The target is a fasciclin domain-containing protein from an uncultured Eudoraea species.

Target sequence: VDDLSLLVDALIQADAGLVEVLSGDGPFTVFAPTNDAFAALLDALGDDYHSLDDFDTHEEKALLAKVLTYHVVAGAAVASNELSDHQELPTAQGESLFAIINHGVDIRDKSGTDANVIAPDNLASNGIVHIIDKVLLPQEVLDILNPPSH

Starting minibinder sequence: MSLAERQARMWAENPEAYERMLRALDELDERYRREGGPGAERRRRTVRRLRRRLVELVEEYRRTGETSLSDEEVAPLVMLNMLVEAAEAAQ

Structure prediction before any mutation:
């Protein structure tokens, strides 16, 4: 899985904490960011995060697990042609994603920039994987990375 | 049926899927050995632990129809399986 190798690295780095991802019954819908998407995230995080190895404290691994679980919708295997514009997709992390249908399928997270589904409908035995061009970030993670000013 | 039981059954009934997982874990371990760097040995330990869990899960299920591994122990294998199958489907 060459184009998803950083996603796999993130899974291995987080190690624990994935039980919430799969606490419900299947099937699952997974939005899988490309290596370029992960590289862009690491670049945006700046000097402290040059690779996934830099998420090495208990708290940082928990943060990584929160990001990973935001990419999973439990209880449904939703094909791209089954998505409706502005459809809410509750994630295993707890916050929702929204499908945005505009000449293709985009996924809206909390970051202000939508992810494009660049390779939809990759069937797996327990669900569907859609490959996306940006890592999805829940508000919980954004607040930790860029705390609100007062 | 628990996550661990559902996944064990899938691999027991689909030997090709089981072999793909074993191959994927072996390839990942070798990639981490070859690349090295900070944390590589820790990641290799995690991969080897996951491989052991996969084998134990499937062998126990084939022998007894039961699973002793918890859903927490199996969850990373389920996610990895989805990514492995998706990569094959995309070909």

All structures and binding effects described here, however plausible, are computed and have not been measured.

The first step mutates binder glutamate 88 to leucine, and the variant performs about as well as the starting design in silico. Neither side chain at this helix 4 position keeps a lasting contact with the target, which probably explains why trading a charge for a hydrophobic group matters so little. The starting design remains the current lead.

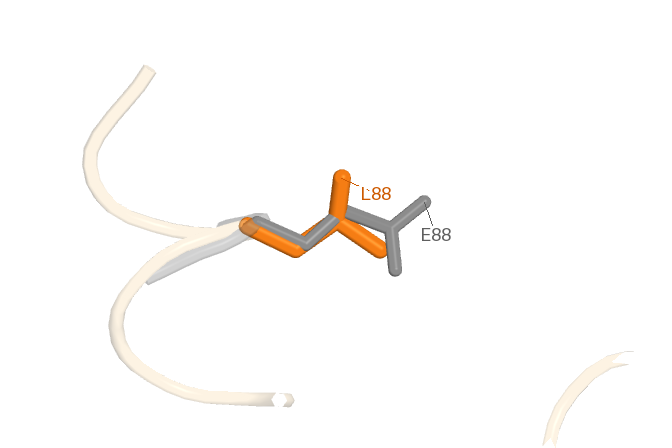
Glutamate 88 (gray) to leucine (orange), with no target residue near enough to appear in the blue used for the target in close-ups. In every panel, a dashed line is a polar contact in that particular model; the text follows the consensus of the predictions, so the two can differ.

Mutating asparagine 81 to tyrosine, also in helix 4, is predicted to stabilize the complex. The asparagine only grazes target Ser125 and Asn126, and the tyrosine only grazes Ser125. Nearby, binder Met79 gains a hydrophobic contact with target Leu22. The benefit may be indirect, but the contacts do not clearly explain it. Tyr81 is carried forward into the current lead.

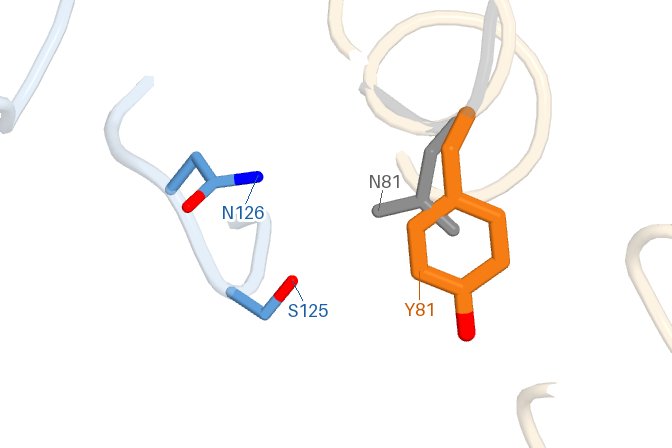
Asparagine 81 to tyrosine, with target Ser125 and Asn126.

The next step changes leucine 50 to tryptophan in helix 3, and the result outperforms the current lead in silico. The leucine scarcely reaches target Ile12, whereas the tryptophan rests against target Leu11 and Ile12 and hydrogen-bonds to target Asp15. An indole offers a broad nonpolar face and an NH donor, which plausibly suits a hydrophobic patch bordered by a carboxylate.

Elsewhere, binder Arg42 exchanges its proximity to the like-charged target Lys61 for a salt bridge with target Asp53, and binder Glu72 gains a hydrogen bond to the backbone of target Gly17. Binder Gln7 loses its hydrogen bond to target Asn126, and binder Met79 loses its contact with target Leu22. These shifts may also contribute to the net effect. The current lead now carries Trp50 and Tyr81.

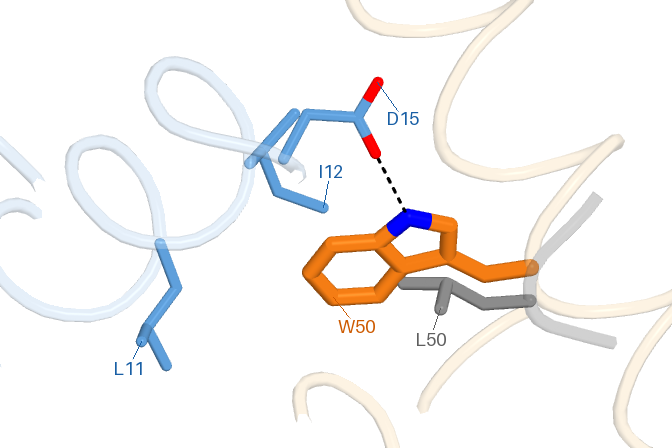
Leucine 50 to tryptophan, with target Leu11, Ile12 and Asp15.

Changing glutamate 16 to aspartate in helix 2 leaves the predicted stability of the complex essentially unchanged. The mutation shortens the side chain while preserving its charge, and neither residue engages the target consistently. It is not retained.

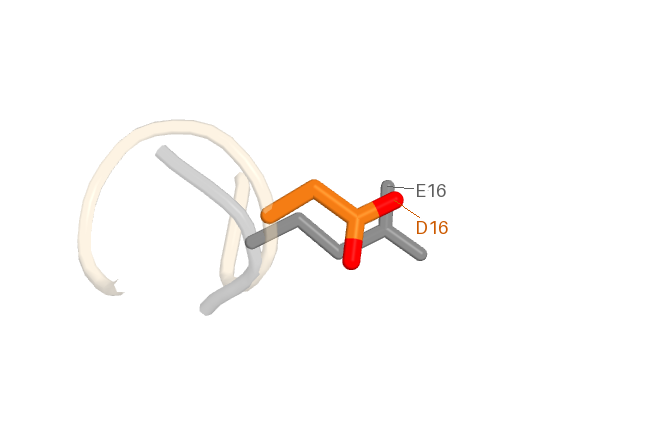
Glutamate 16 to aspartate, with no target residue close enough to be shown.

With arginine 43 mutated to leucine in helix 3, the design roughly matches the current lead in silico. The arginine lies against target Ile12 and forms a salt bridge with target Asp53. Leucine gives up that bridge but keeps the Ile12 contact and adds one with target Gln13. Among other shifts, the backbone of binder Gly39 hydrogen-bonds to target Asp53 and binder Leu3 meets target Phe28, while binder Glu72 loses its bond to target Gly17. The salt bridge thus appears replaceable, perhaps because new contacts offset its loss. The current lead keeps Arg43.

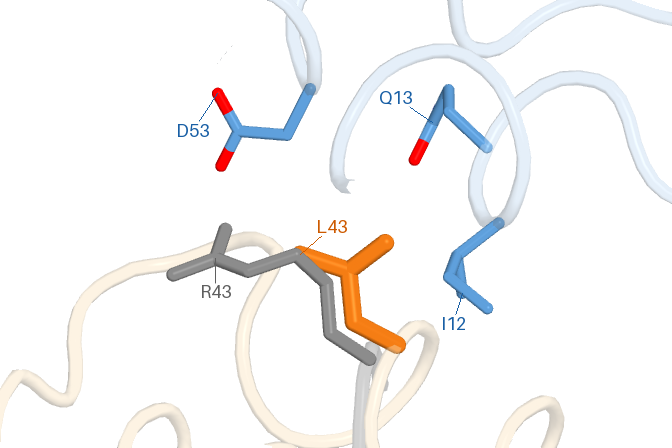
Arginine 43 to leucine, with target Ile12, Gln13 and Asp53.

In helix 2, the mutation of tyrosine 32 to phenylalanine is predicted to destabilize the complex. Tyrosine sits against target Asp9 and Ile12 and hydrogen-bonds to Asp9. Phenylalanine, which lacks the hydroxyl, retains only the Ile12 contact. Other contacts also move, with binder Ala75 losing target Leu18 and Val19 and binder Thr46 gaining target Asp15. The simplest inference is that the hydroxyl matters as a donor to the target carboxylate. Tyr32 stays.

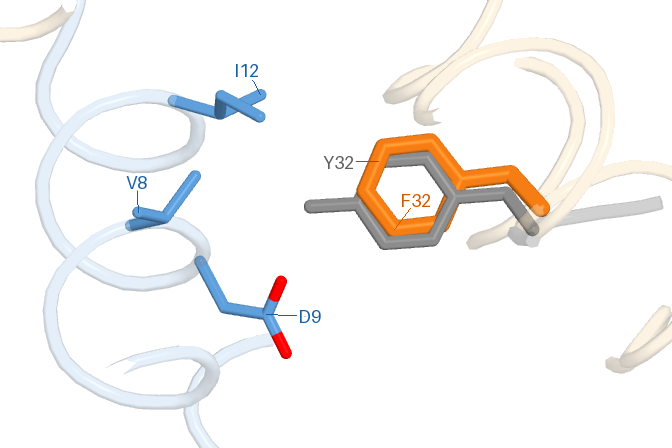
Tyrosine 32 to phenylalanine, with target Val8, Asp9 and Ile12.

The following step mutates binder arginine 53 to lysine, with no appreciable predicted effect on the complex. This helix 3 arginine makes only glancing contact with target Asp15, and the lysine has no persistent partner, so there seems to be little to lose. The current lead is unchanged.

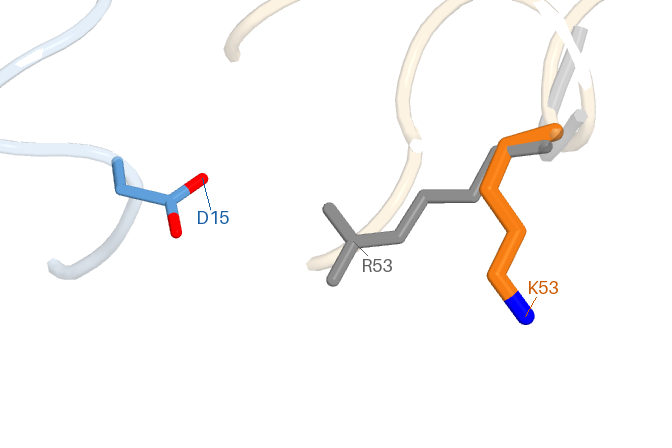
Binder arginine 53 to lysine, with target Asp15.

Mutating the same residue, arginine 53, to glutamate gives a design on a par with the current lead in silico. The marginal contact with target Asp15 disappears, and binder Ala75 loses its contact with target Val19. A negative charge near an aspartate could be repulsive, but the glutamate does not engage the target and is presumably too peripheral to matter. Binder Arg53 is kept.

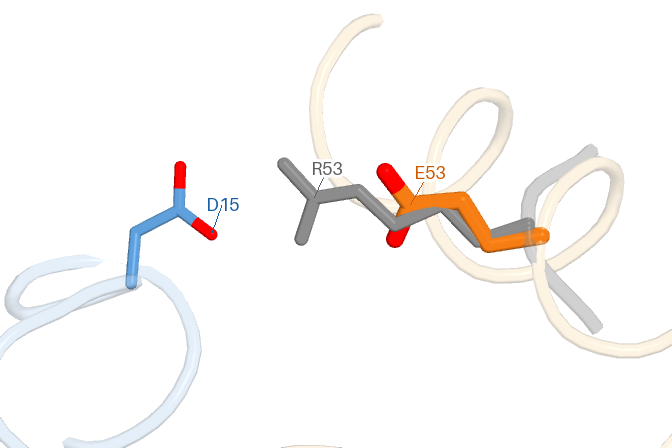
Binder arginine 53 to glutamate, with target Asp15.

The mutation of tyrosine 81 to lysine is predicted neither to stabilize nor to destabilize the complex noticeably. Where tyrosine skims target Ser125, lysine skims both Ser125 and Asn126, much as the original asparagine does. Binder Arg6 gains a hydrogen bond to the backbone of target Ser23, and binder Tyr32 loses its contact with target Ile12. An aromatic ring therefore seems unnecessary at position 81 in this background, and the earlier gain over asparagine remains unexplained. Tyr81 stays in the current lead.

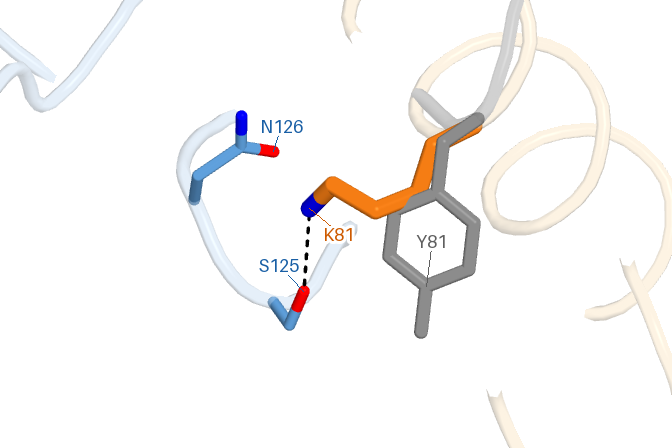
Tyrosine 81 to lysine, with target Ser125 and Asn126.

Changing valine 78 to leucine in helix 4 makes little difference in silico. Valine contacts target Leu22, and the longer leucine reaches target Phe28 as well. At the same time, binder Leu80 loses contact with target Val8, as does binder Met82 with target Asn126. These changes may cancel out, and the mutation is not adopted.

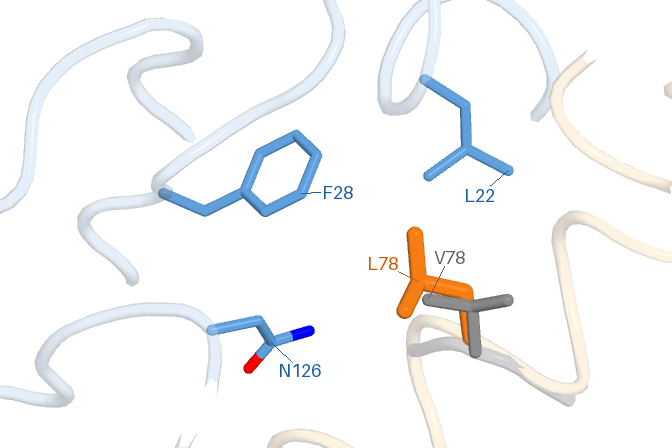
Valine 78 to leucine, with target Leu22, Phe28 and Asn126.

When leucine 80 is mutated to asparagine in the same helix, the predicted stability of the complex holds roughly level. Leucine rests on target Val8, whereas the polar asparagine only brushes Val8 and Leu11. Binder Met82 picks up target Ala124, and binder Ala75 loses target Val19. The hydrophobic contact at position 80 appears dispensable, although the current lead retains the leucine.

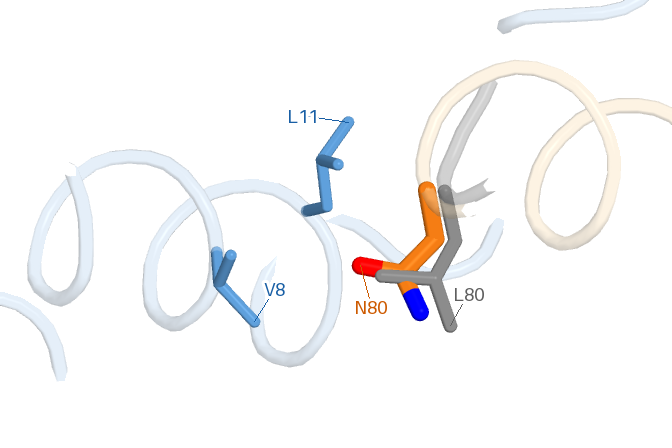
Leucine 80 to asparagine, with target Val8 and Leu11.

The next mutation, arginine 31 to glutamine in helix 2, performs comparably to the current lead in silico. The arginine forms a salt bridge with target Asp9, while the shorter, neutral glutamine finds no regular partner. Binder Leu28 also loses its contact with target Ile12, and binder Arg42 its bridge to target Asp53. These ion pairs may be worth little, as is common when water competes for the charges. The mutation is not carried forward.

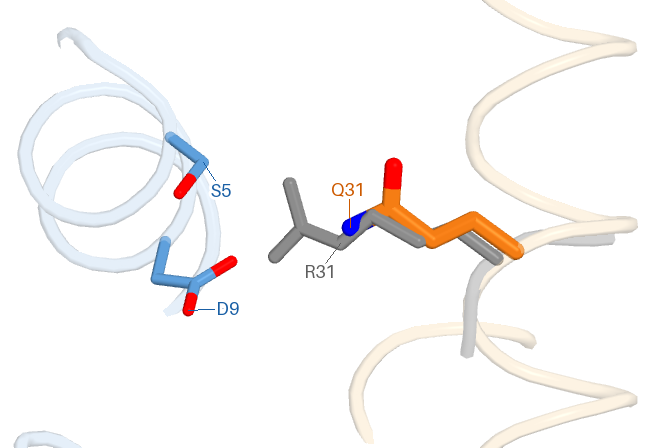
Arginine 31 to glutamine, with target Ser5 and Asp9.

A variant changing tyrosine 32 to isoleucine underperforms the current lead in silico. Isoleucine loses both the hydrogen bond and the packing that tyrosine provides at target Asp9, and it hardly reaches target Ile12. Elsewhere, binder Glu72 loses target Gly17 and binder Ala75 loses target Val19, but each of these losses also occurs in neutral steps. Since phenylalanine and isoleucine both lack a side-chain donor and both underperform, the interaction with target Asp9 is the likely common factor. Tyr32 is again retained.

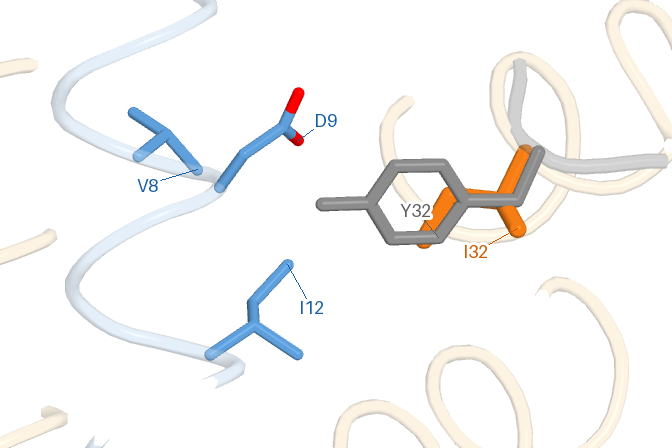
Tyrosine 32 to isoleucine, with target Val8, Asp9 and Ile12.

Mutating arginine 43 to aspartate is predicted to destabilize the complex severely. The contact with target Ile12 survives, but the salt bridge to target Asp53 gives way to a close approach of negative charges. Binder Glu72 and Ala75 lose their contacts with target Gly17 and Leu18, respectively. Leucine at position 43 shares those losses and also lacks the bridge, yet carries no clear penalty, so repulsion from target Asp53 is the more probable cause. The current lead stands.

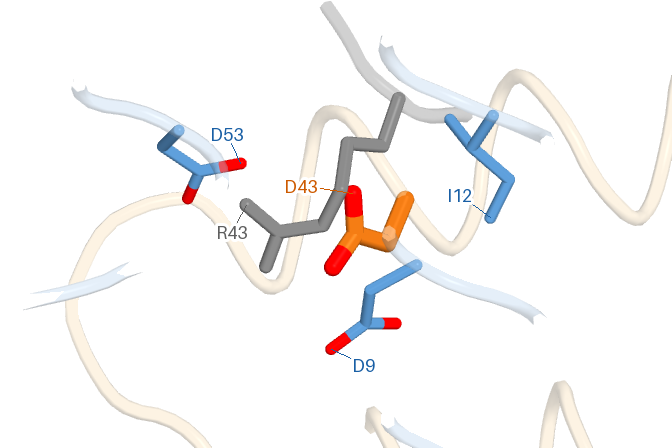
Arginine 43 to aspartate, with target Asp9, Ile12 and Asp53.

With methionine 82 changed to alanine in helix 4, the design underperforms in silico relative to the current lead. The long, flexible methionine spreads across target Phe28, Val30, Asn126 and Gly127, a surface formed mostly by strands. Alanine reaches only Phe28, and binder Leu28 also loses its contact with target Ile12. A methyl group is probably too small to cover this largely nonpolar patch, and Met82 is kept.

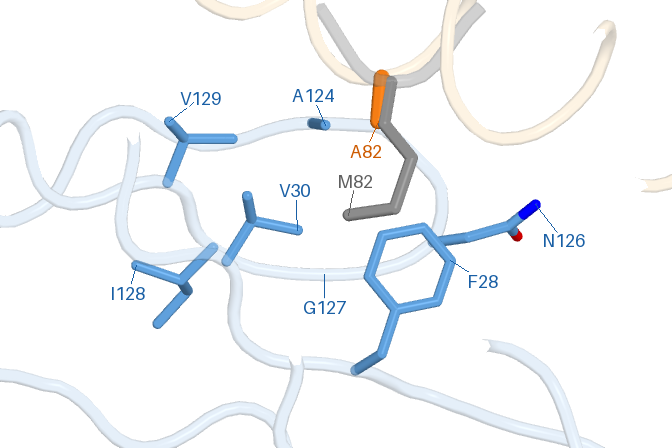
Methionine 82 to alanine, with target residues including Phe28, Val30, Asn126 and Gly127.

The best design overall combines asparagine 81 to tyrosine with leucine 50 to tryptophan. It outperforms the starting design in silico by a wide margin, and its interface is modelled with confidence.

Final sequence: MSLAERQARMWAENPEAYERMLRALDELDERYRREGGPGAERRRRTVRRWRRRLVELVEEYRRTGETSLSDEEVAPLVMLYMLVEAAEAAQ

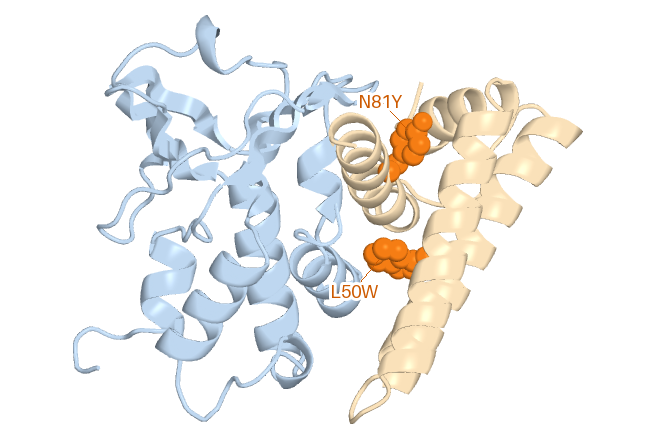
The final complex, with the target in pale blue, the binder in pale orange and the side chains that differ from the start as orange spheres.

Taken together, the predictions favor a binder that covers the target's hydrophobic surface and offers hydrogen-bond donors to the aspartates around it. Against the target helix bearing Leu11 and Ile12, they favor tryptophan at binder position 50, which combines broad packing with a bond to target Asp15, and tyrosine at position 32, whose hydroxyl reaches target Asp9. Over target Phe28 and Val30, they favor a long nonpolar side chain such as methionine at binder position 82. Binder position 43, next to target Ile12 and Asp53, accepts either arginine or leucine. At position 81, tyrosine is preferred to asparagine for unclear reasons, and lysine serves about equally well.

The substitutions tried at binder positions 16, 31, 53, 78, 80 and 88 have little predicted effect. The changes the predictions argue against are removing the donor at position 32, shrinking position 82 to alanine and, above all, placing a negative charge at position 43 beside target Asp53.